# Side-chain substitutions in a minibinder against an AsnC-family regulator

A protein surface that combines an exposed strand with neighbouring helices poses a mixed chemical problem. A partner has to satisfy backbone hydrogen bonds, cover nonpolar side chains and accommodate charged ones, all in competition with water. The target here, an AsnC-family transcriptional regulator from the Terrabacteria group, presented such a site to a 63-residue minibinder.

Target sequence: MITAFVMIQARRELIPETGEAIAELPGVAEVYSVTGEWDLIALLRLTDFEQLDDVVTMGLRKMPGVERTQTFLAFRAYPKKLLEQGFGLGSEAIE

Starting binder: SPRIDQIIAILPPGEENKKDWEAVLKFAAKMERRGWIVDVRIDKDGNLVVTMTLIIGPDDLNN

The predicted pose of the binder on its target:
Amino acid sequence: MITAFVMIQARRELIPETGEAIAELPGVAEVYSVTGEWDLIALLRLTDFEQLDDVVTMGLRKMPGVERTQTFLAFRAYPKKLLEQGFGLGSEAIE
Amino acid sequence: SPRIDQIIAILPPGEENKKDWEAVLKFAAKMERRGWIVDVRIDKDGNLVVTMTLIIGPDDLNN
Repeated sequence: MITAFVMIQARRELIPETGEAIAELPGVAEVYSVTGEWDLIALLRLTDFEQLDDVVTMGLRKMPGVERTQTFLAFRAYPKKLLEQGFGLGSEAIE
Repeated sequence: SPRIDQIIAILPPGEENKKDWEAVLKFAAKMERRGWIVDVRIDKDGNLVVTMTLIIGPDDLNN
């Protein structure tokens, strides 16, 4: 599992179309319009580097509204602890 | 104006990270063969820093 964050600068008039199109790409989990210097941020959840290549080289490159991208590869995650009371999956049976 | 795409990987040193270093370097070599400008260096803390940059001119964006 490879996680990556793609910062996207897009032509203003194409931002909604571009965001929707990026969200359709395989391996893209979520796309957000954001404030600041970047227009969109895409969260990628990929199986391997071949899929990263497919998204960046074939997917994003085809999008005429995209003007700049910067992708950061995550090498470590800090997940929320799952010991909080939420939906306990068989937690009552552990002795 | 040209389009600029960049992929940045910064990986810590250490034997446990050797696989990740090898995977990123292999990926960077593939991207370089596809026309990306690849910069590979070791920073002062021993981290591998790989920056992959593609500059796409306006004519290429319309292809």

Each step made one or more substitutions in the template, the best binder found up to that point. All structures and binding effects were computed, and confirming them would take experiments.

## Step 1. F27L

Phe27, in the binder's first helix, lay against target Phe49, Leu52 and Asp53. The prediction was that F27L may render the binder less potent than the template, and it was discarded. Leu27 reached only target Phe49, although binder Arg3 gained contact with target Leu60. The smaller side chain probably could not span the patch that the ring had covered.

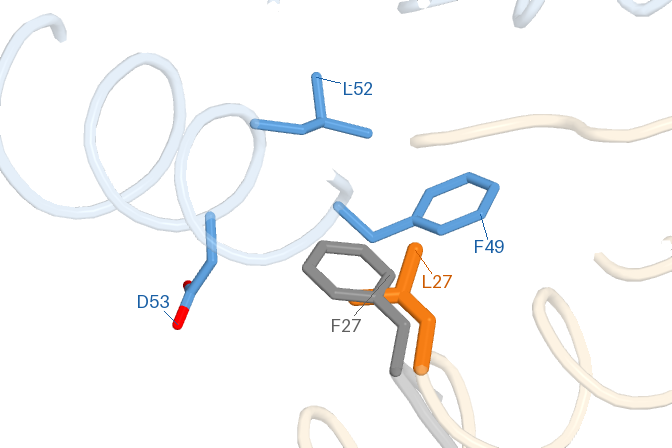
F27L with target Phe49, Leu52 and Asp53, showing the old side chain in gray, the new one in orange and target residues in blue. Only one of the repeated predictions is pictured each time, with dashes for its possible hydrogen bonds; only those that persist from model to model count as bonds in the text.

## Step 2. Q6E/I56D

Gln6, in the binder's first strand, paired with the backbone of target Thr69 and Thr71 and hydrogen-bonded to Gln70. Ile56, in its third strand, rested on target Arg61. The computed comparison placed Q6E/I56D above the template, and both substitutions were carried forward.

Glu6 kept the earlier contacts and added a salt bridge to target Arg68. Asp56 formed another with target Arg61, which binder Leu54 now also touched. Charge complementarity was a plausible cause, but this step did not separate the two contributions.

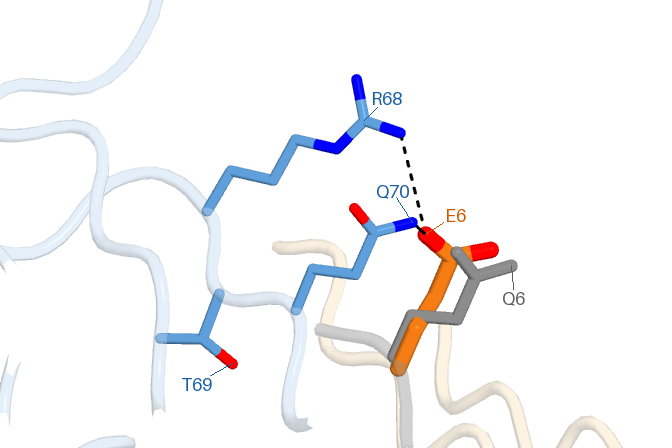
Q6E with target Arg68, Thr69 and Gln70.

## Step 3. R3E/I8Q

In the binder's first strand, Arg3 hydrogen-bonded to the backbone of target Leu60 and Arg61, close to the latter's positive charge. Binder Ile8 covered target Gln70 and Phe72 and paired with the backbone of Thr71 and Leu73. The predicted verdict on R3E/I8Q was a large loss, and the template stood.

The variant could not be placed reliably on the target, so its contacts were unknown. Glutamate cannot replace arginine as a hydrogen-bond donor, and glutamine offers less nonpolar surface than isoleucine. Either change could have been responsible.

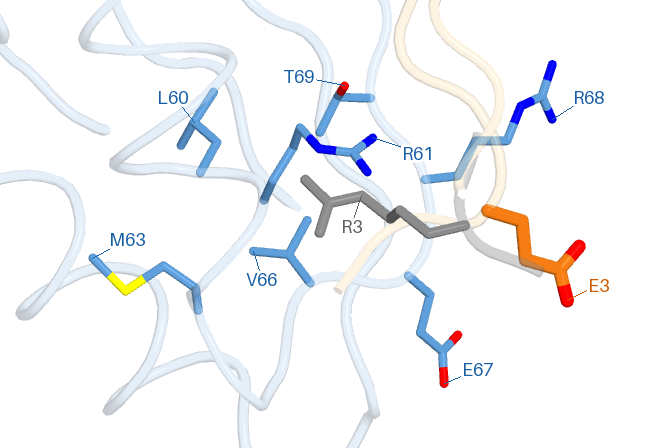
R3E with target Leu60, Arg61, Met63 and Val66 through Thr69.

## Step 4. D5F

Asp5, in the binder's first strand, formed a salt bridge with target Arg61 and a hydrogen bond with Thr69. Once D5F was made, the binder was expected to grip the target more tightly, and it became the template.

Phe5 settled among target Val56, Leu60, Arg61, Val66 and Thr69. Binder Arg3 exchanged its bond to the backbone of target Leu60 for one to Met63 and lost some packing. Filling this largely nonpolar hollow apparently outweighed the polar contacts given up.

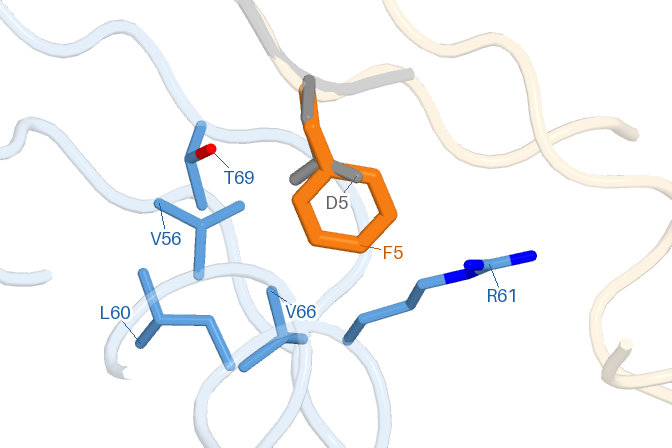
D5F with target Val56, Leu60, Arg61, Val66 and Thr69.

## Step 5. A9S

Ala9, further along the same binder strand, touched target Leu73. Put simply, A9S was predicted to leave the binder sticking much as before, and it was not adopted. Ser9 kept that contact, suggesting that a similarly small side chain fitted despite its hydroxyl.

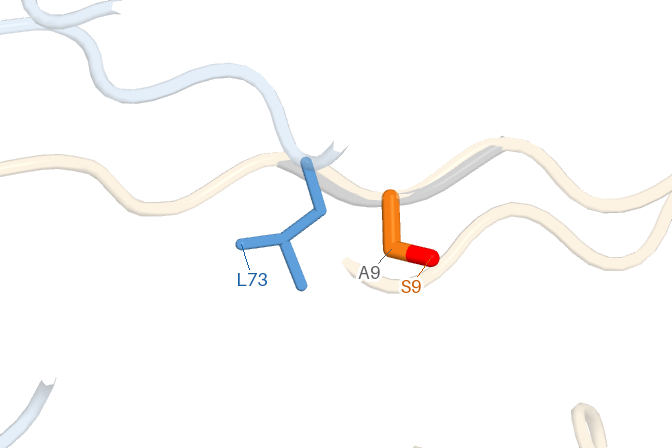
A9S with target Leu73.

## Step 6. P2L

Pro2, in the binder's N-terminal loop, had no consistent partner on the target. For P2L, modelled binding remained about the same, and proline was retained. Leu2 only grazed target Glu67, probably burying too little surface to matter.

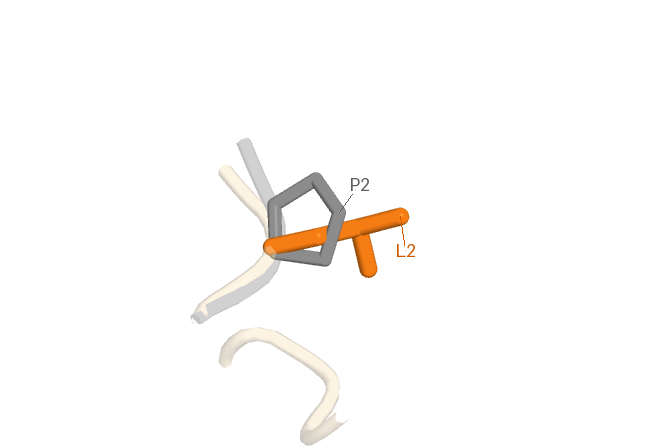
P2L, with no target residue near enough to be drawn.

## Step 7. A23I/D59K

Ala23, in the binder's first helix, brushed target Phe49, while Asp59 in its second helix made no lasting contact. The calculation suggested that A23I/D59K may make binding less potent, and the pair was dropped.

Ile23 pressed against target Phe49, Lys59 found no partner, and binder Leu54 lost contact with target Arg61. Crowding at position 23 or an unfavorable charge reversal at 59 was possible, but the contacts did not settle the cause.

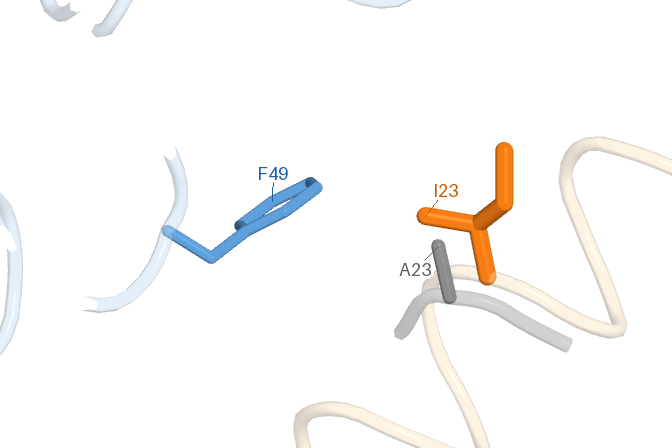
A23I with target Phe49.

## Step 8. I7Y

Ile7, in the binder's first strand, nestled against target Leu52, Thr71 and Leu73. The prediction placed I7Y below the template, so isoleucine stayed.

Tyr7 hydrogen-bonded to target Thr57 and the backbone of Leu52 but no longer touched Leu73. Binder Ala9 also lost target Leu73, and binder Phe5 and Trp36 both lost target Val56. The larger ring seemed to gain its hydrogen bonds at the expense of the surrounding fit.

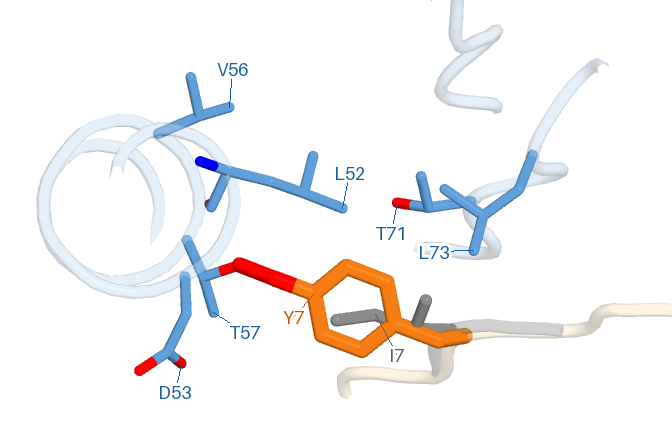
I7Y with target Leu52, Asp53, Val56, Thr57, Thr71 and Leu73.

## Step 9. I4T/E6Q

Binder Ile4 paired with the backbone of target Glu67 and Thr69. Binder Glu6 did so with target Thr69 and Thr71 and also bonded to Gln70, though its salt bridge was not evident in this comparison. The computed verdict on I4T/E6Q was neutral, and the template was kept.

Thr4 and Gln6 preserved these contacts, most of which needed only the main chain. Restoring glutamine at no apparent cost hinted that Asp56 had mattered more in step 2, although the accompanying I4T left this uncertain.

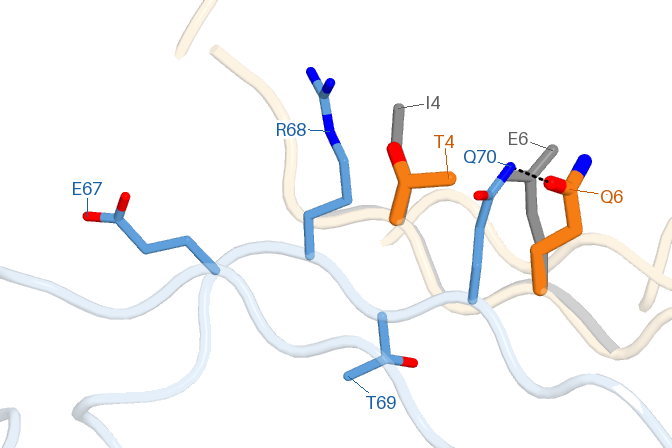
I4T/E6Q with target Glu67, Arg68, Thr69 and Gln70.

## Step 10. D20L

Asp20, in the binder's first helix, made only glancing contact with target Phe75. With D20L in place, the binder was predicted to hold the target more tightly, and this variant became the template. Leu20 lay against the Phe75 ring. A nonpolar side chain probably suited that aromatic surface better than a carboxylate, which is costly to remove from water.

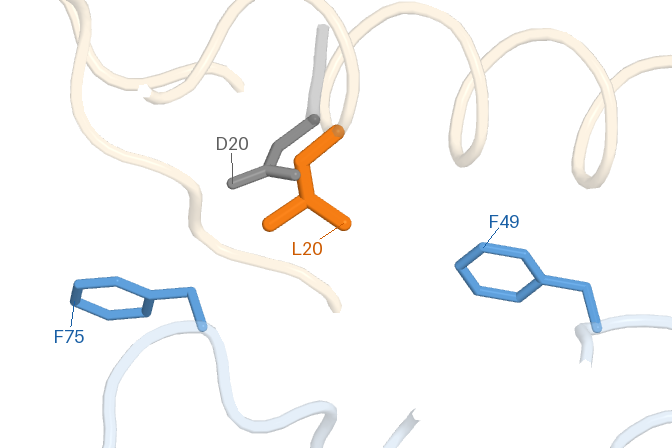
D20L with target Phe49 and Phe75.

## Step 11. I4T

Binder Ile4, whose backbone bonded to that of target Thr69, was next changed alone. In short, the I4T binder was expected to stick about as well as the template, which remained in place. Thr4 kept that bond and also paired with target Glu67. Both side chains are β-branched and suit strands, which may explain their equivalence.

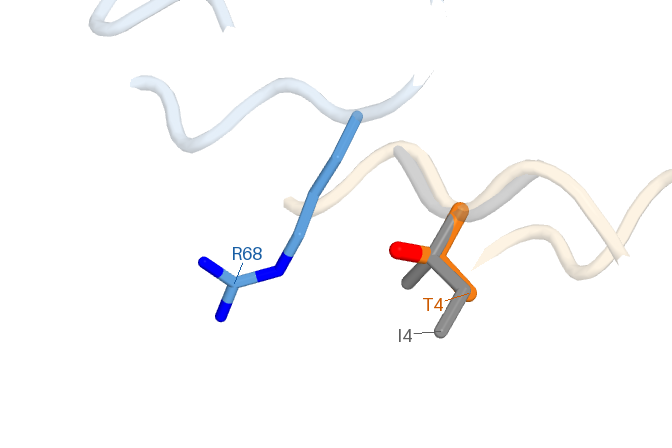
I4T with target Arg68.

## Step 12. W36R

Trp36, in a binder loop, covered target Val56 and Thr57. For W36R, predicted binding deteriorated, and tryptophan was retained.

Arg36 hydrogen-bonded to target Thr57 but lacked the ring's packing. Binder Phe5 lost target Val56, binder Ala23 lost target Phe49, and the salt bridge from binder Glu6 disappeared. New packing by binder Arg3 and Ile7 apparently did not compensate, suggesting that the indole supported the wider fit.

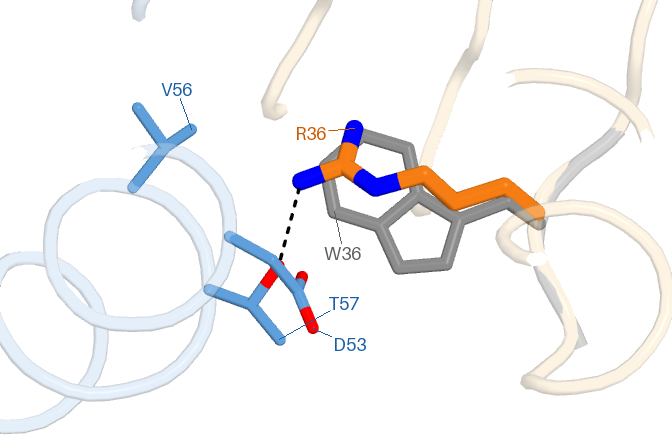
W36R with target Asp53, Val56 and Thr57.

## Step 13. N63S

Asn63, the binder's C-terminal residue, skimmed target Lys62. Modelling indicated that N63S may leave the binder about equally potent, and it was not carried forward. Ser63 made a similarly faint contact with target Pro64, consistent with a chain end that contributed little.

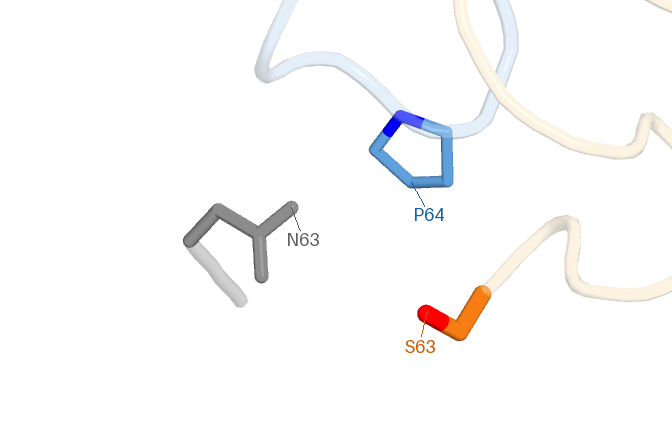
N63S with target Pro64, with the old binder superimposed on the new pose.

## Step 14. E6Y

Binder Glu6 formed a salt bridge with target Arg68 and a hydrogen bond with Gln70, alongside its backbone pairing. The calculation put E6Y far below the template, and it was rejected.

Tyr6 kept the pairing and still leaned on target Gln70, but both polar side-chain interactions vanished, and binder Phe5 lost target Val56. Because glutamine had been tolerated here, the ring's bulk was a likelier cause than the missing charge alone.

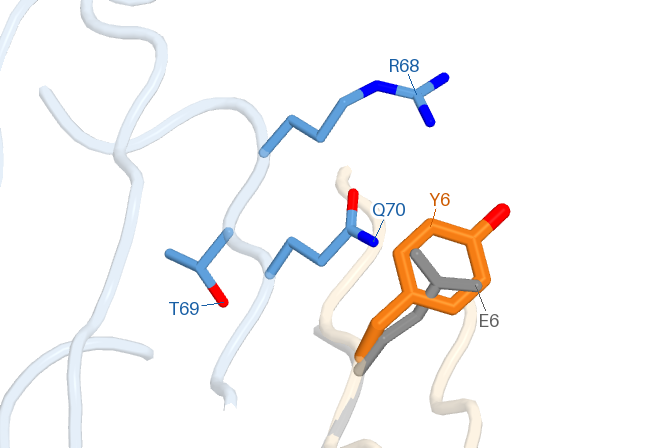
E6Y with target Arg68, Thr69 and Gln70.

## Step 15. R34Q

Arg34, in the binder's first helix, formed a salt bridge with target Asp53. The modelled verdict on R34Q was no real change, and arginine stayed. Gln34 scarcely reached Asp53. The ion pair may have been worth little, as is common where water competes for both charges.

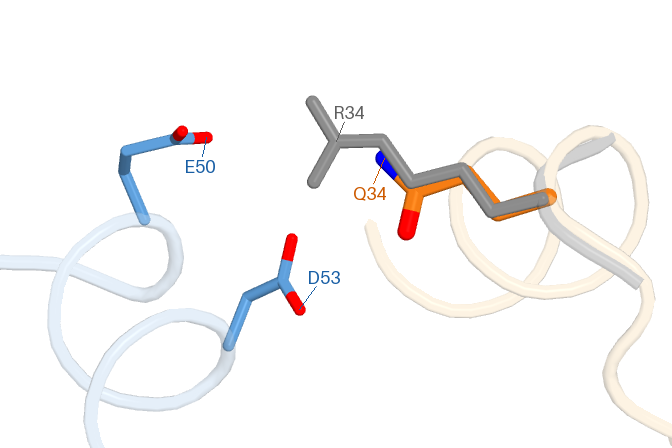
R34Q with target Glu50 and Asp53.

## Step 16. I4T/L61E

Binder Ile4 paired with target Thr69, while Leu61 in the binder's second helix had no stable contact. After I4T/L61E, the expected grip was about as tight as before, and neither substitution was kept. Thr4 preserved the backbone bond. Glu61 only brushed target Arg61 and Lys62, presumably too loosely to profit from their opposite charge.

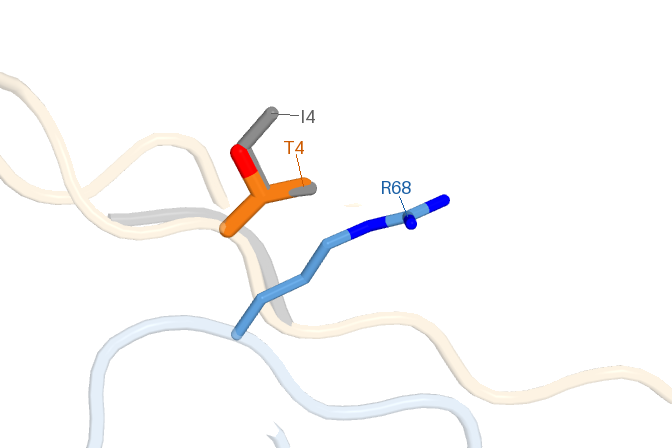
I4T with target Arg68.

## Step 17. P12I/L20H

Pro12, in a binder loop, and Leu20, in the binder's first helix, both rested on target Phe75. Put simply, P12I/L20H was predicted to make the binder stick far less tightly, and the template stood.

Ile12 lost hold of Phe75, whereas the more polar His20 still touched it. Binder Ile7 gained contact with target Leu73, and binder Asp56 lost its packing against target Arg61. Poorer nonpolar cover of Phe75 was a plausible cause, but neither substitution could be singled out.

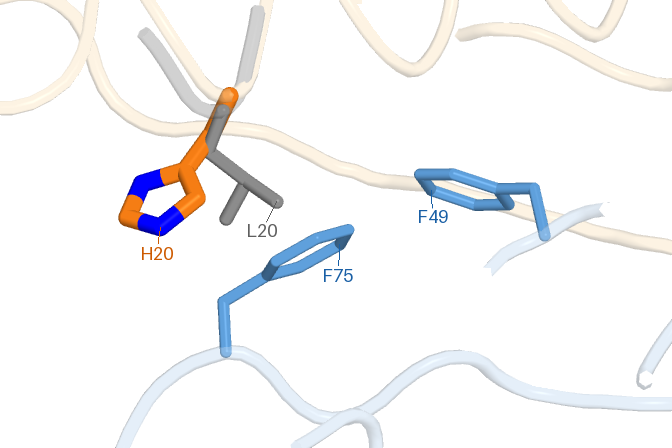
L20H with target Phe49 and Phe75.

## Step 18. I4T/P58D

Binder Ile4 bonded to the backbone of target Thr69, and Pro58, in the binder's second helix, had no regular partner. For I4T/P58D, computed binding persisted essentially unchanged, and the pair was set aside. Thr4 paired with target Glu67 and Thr69. Asp58 remained unengaged, which probably explained why its charge made little difference.

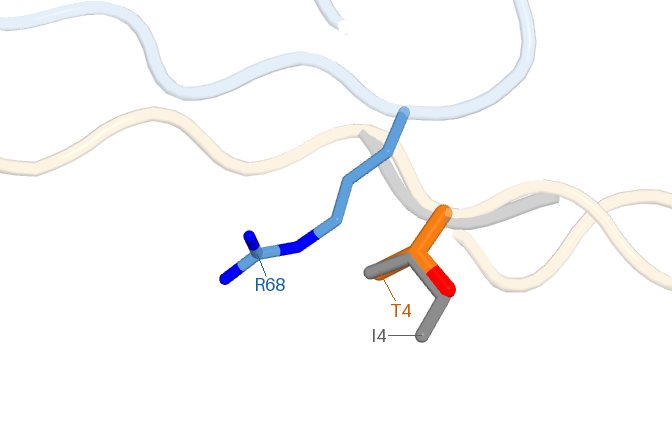
I4T with target Arg68.

## Step 19. E6T/L11I

Binder Glu6 engaged target Arg68 and Gln70, while Leu11 on the same binder strand touched target Phe75. The prediction was that E6T/L11I may leave potency about level with that of the template, which was retained.

Thr6 lost the salt bridge and side-chain hydrogen bond but kept the backbone pairing and its packing against target Gln70. Ile11 still met target Phe75. Unless Ile11 was compensating, those polar contacts were dispensable.

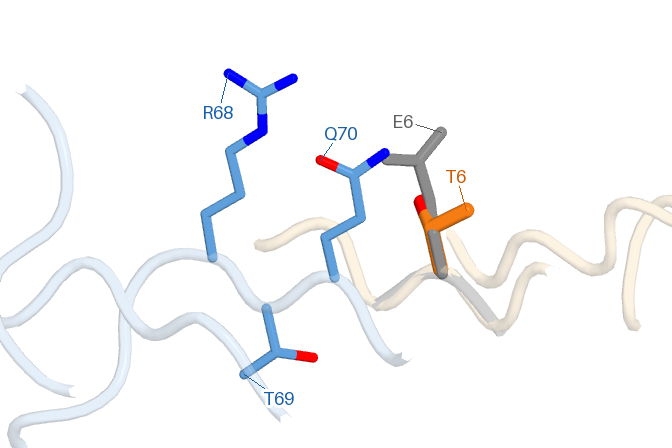
E6T with target Arg68, Thr69 and Gln70.

## The resulting design

The best design was the template established in step 10. It carried D5F/Q6E/D20L/I56D and was predicted to bind far better than the starting binder, with a confidently modelled interface.

Final binder: SPRIFEIIAILPPGEENKKLWEAVLKFAAKMERRGWIVDVRIDKDGNLVVTMTLIDGPDDLNN

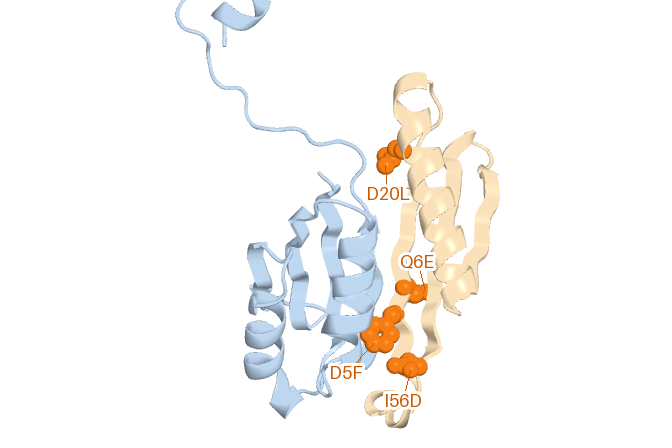
The whole final complex, with the target in pale blue, the binder in pale orange and side chains that differ from the start as orange spheres.

## What this target wants from a binder

The predictions favored a binder strand paired with the backbone of target Thr69, Thr71 and Leu73 through binder positions 4, 6 and 8, with closely fitted nonpolar side chains around it. The clearest gains came from replacing aspartates that faced nonpolar surface. Position 5 favored an aromatic ring beside target Val56, Leu60 and Val66, and position 20 favored leucine against target Phe75.

The models also favored keeping large aromatics at binder Phe27, over target Phe49 and Leu52, and at binder Trp36, over target Val56 and Thr57, along with the compact aliphatic Ile7 on the binder strand. Binder Arg3, Ile8, Pro12 and Ala23 appeared worth preserving, though they were changed only in paired substitutions. The same caution applied to the benefit of an acidic binder residue 56 facing target Arg61.

Binder position 6 accepted glutamate, glutamine or threonine in the combinations tried, position 4 accepted threonine, and position 9 accepted serine. The salt bridge from binder Arg34 and the chain ends seemed to matter little. The predictions disfavored tyrosine at binder positions 6 and 7, a smaller side chain at 27 and arginine at 36. At both 7 and 36, new hydrogen bonds did not appear to repay the loss of nonpolar packing.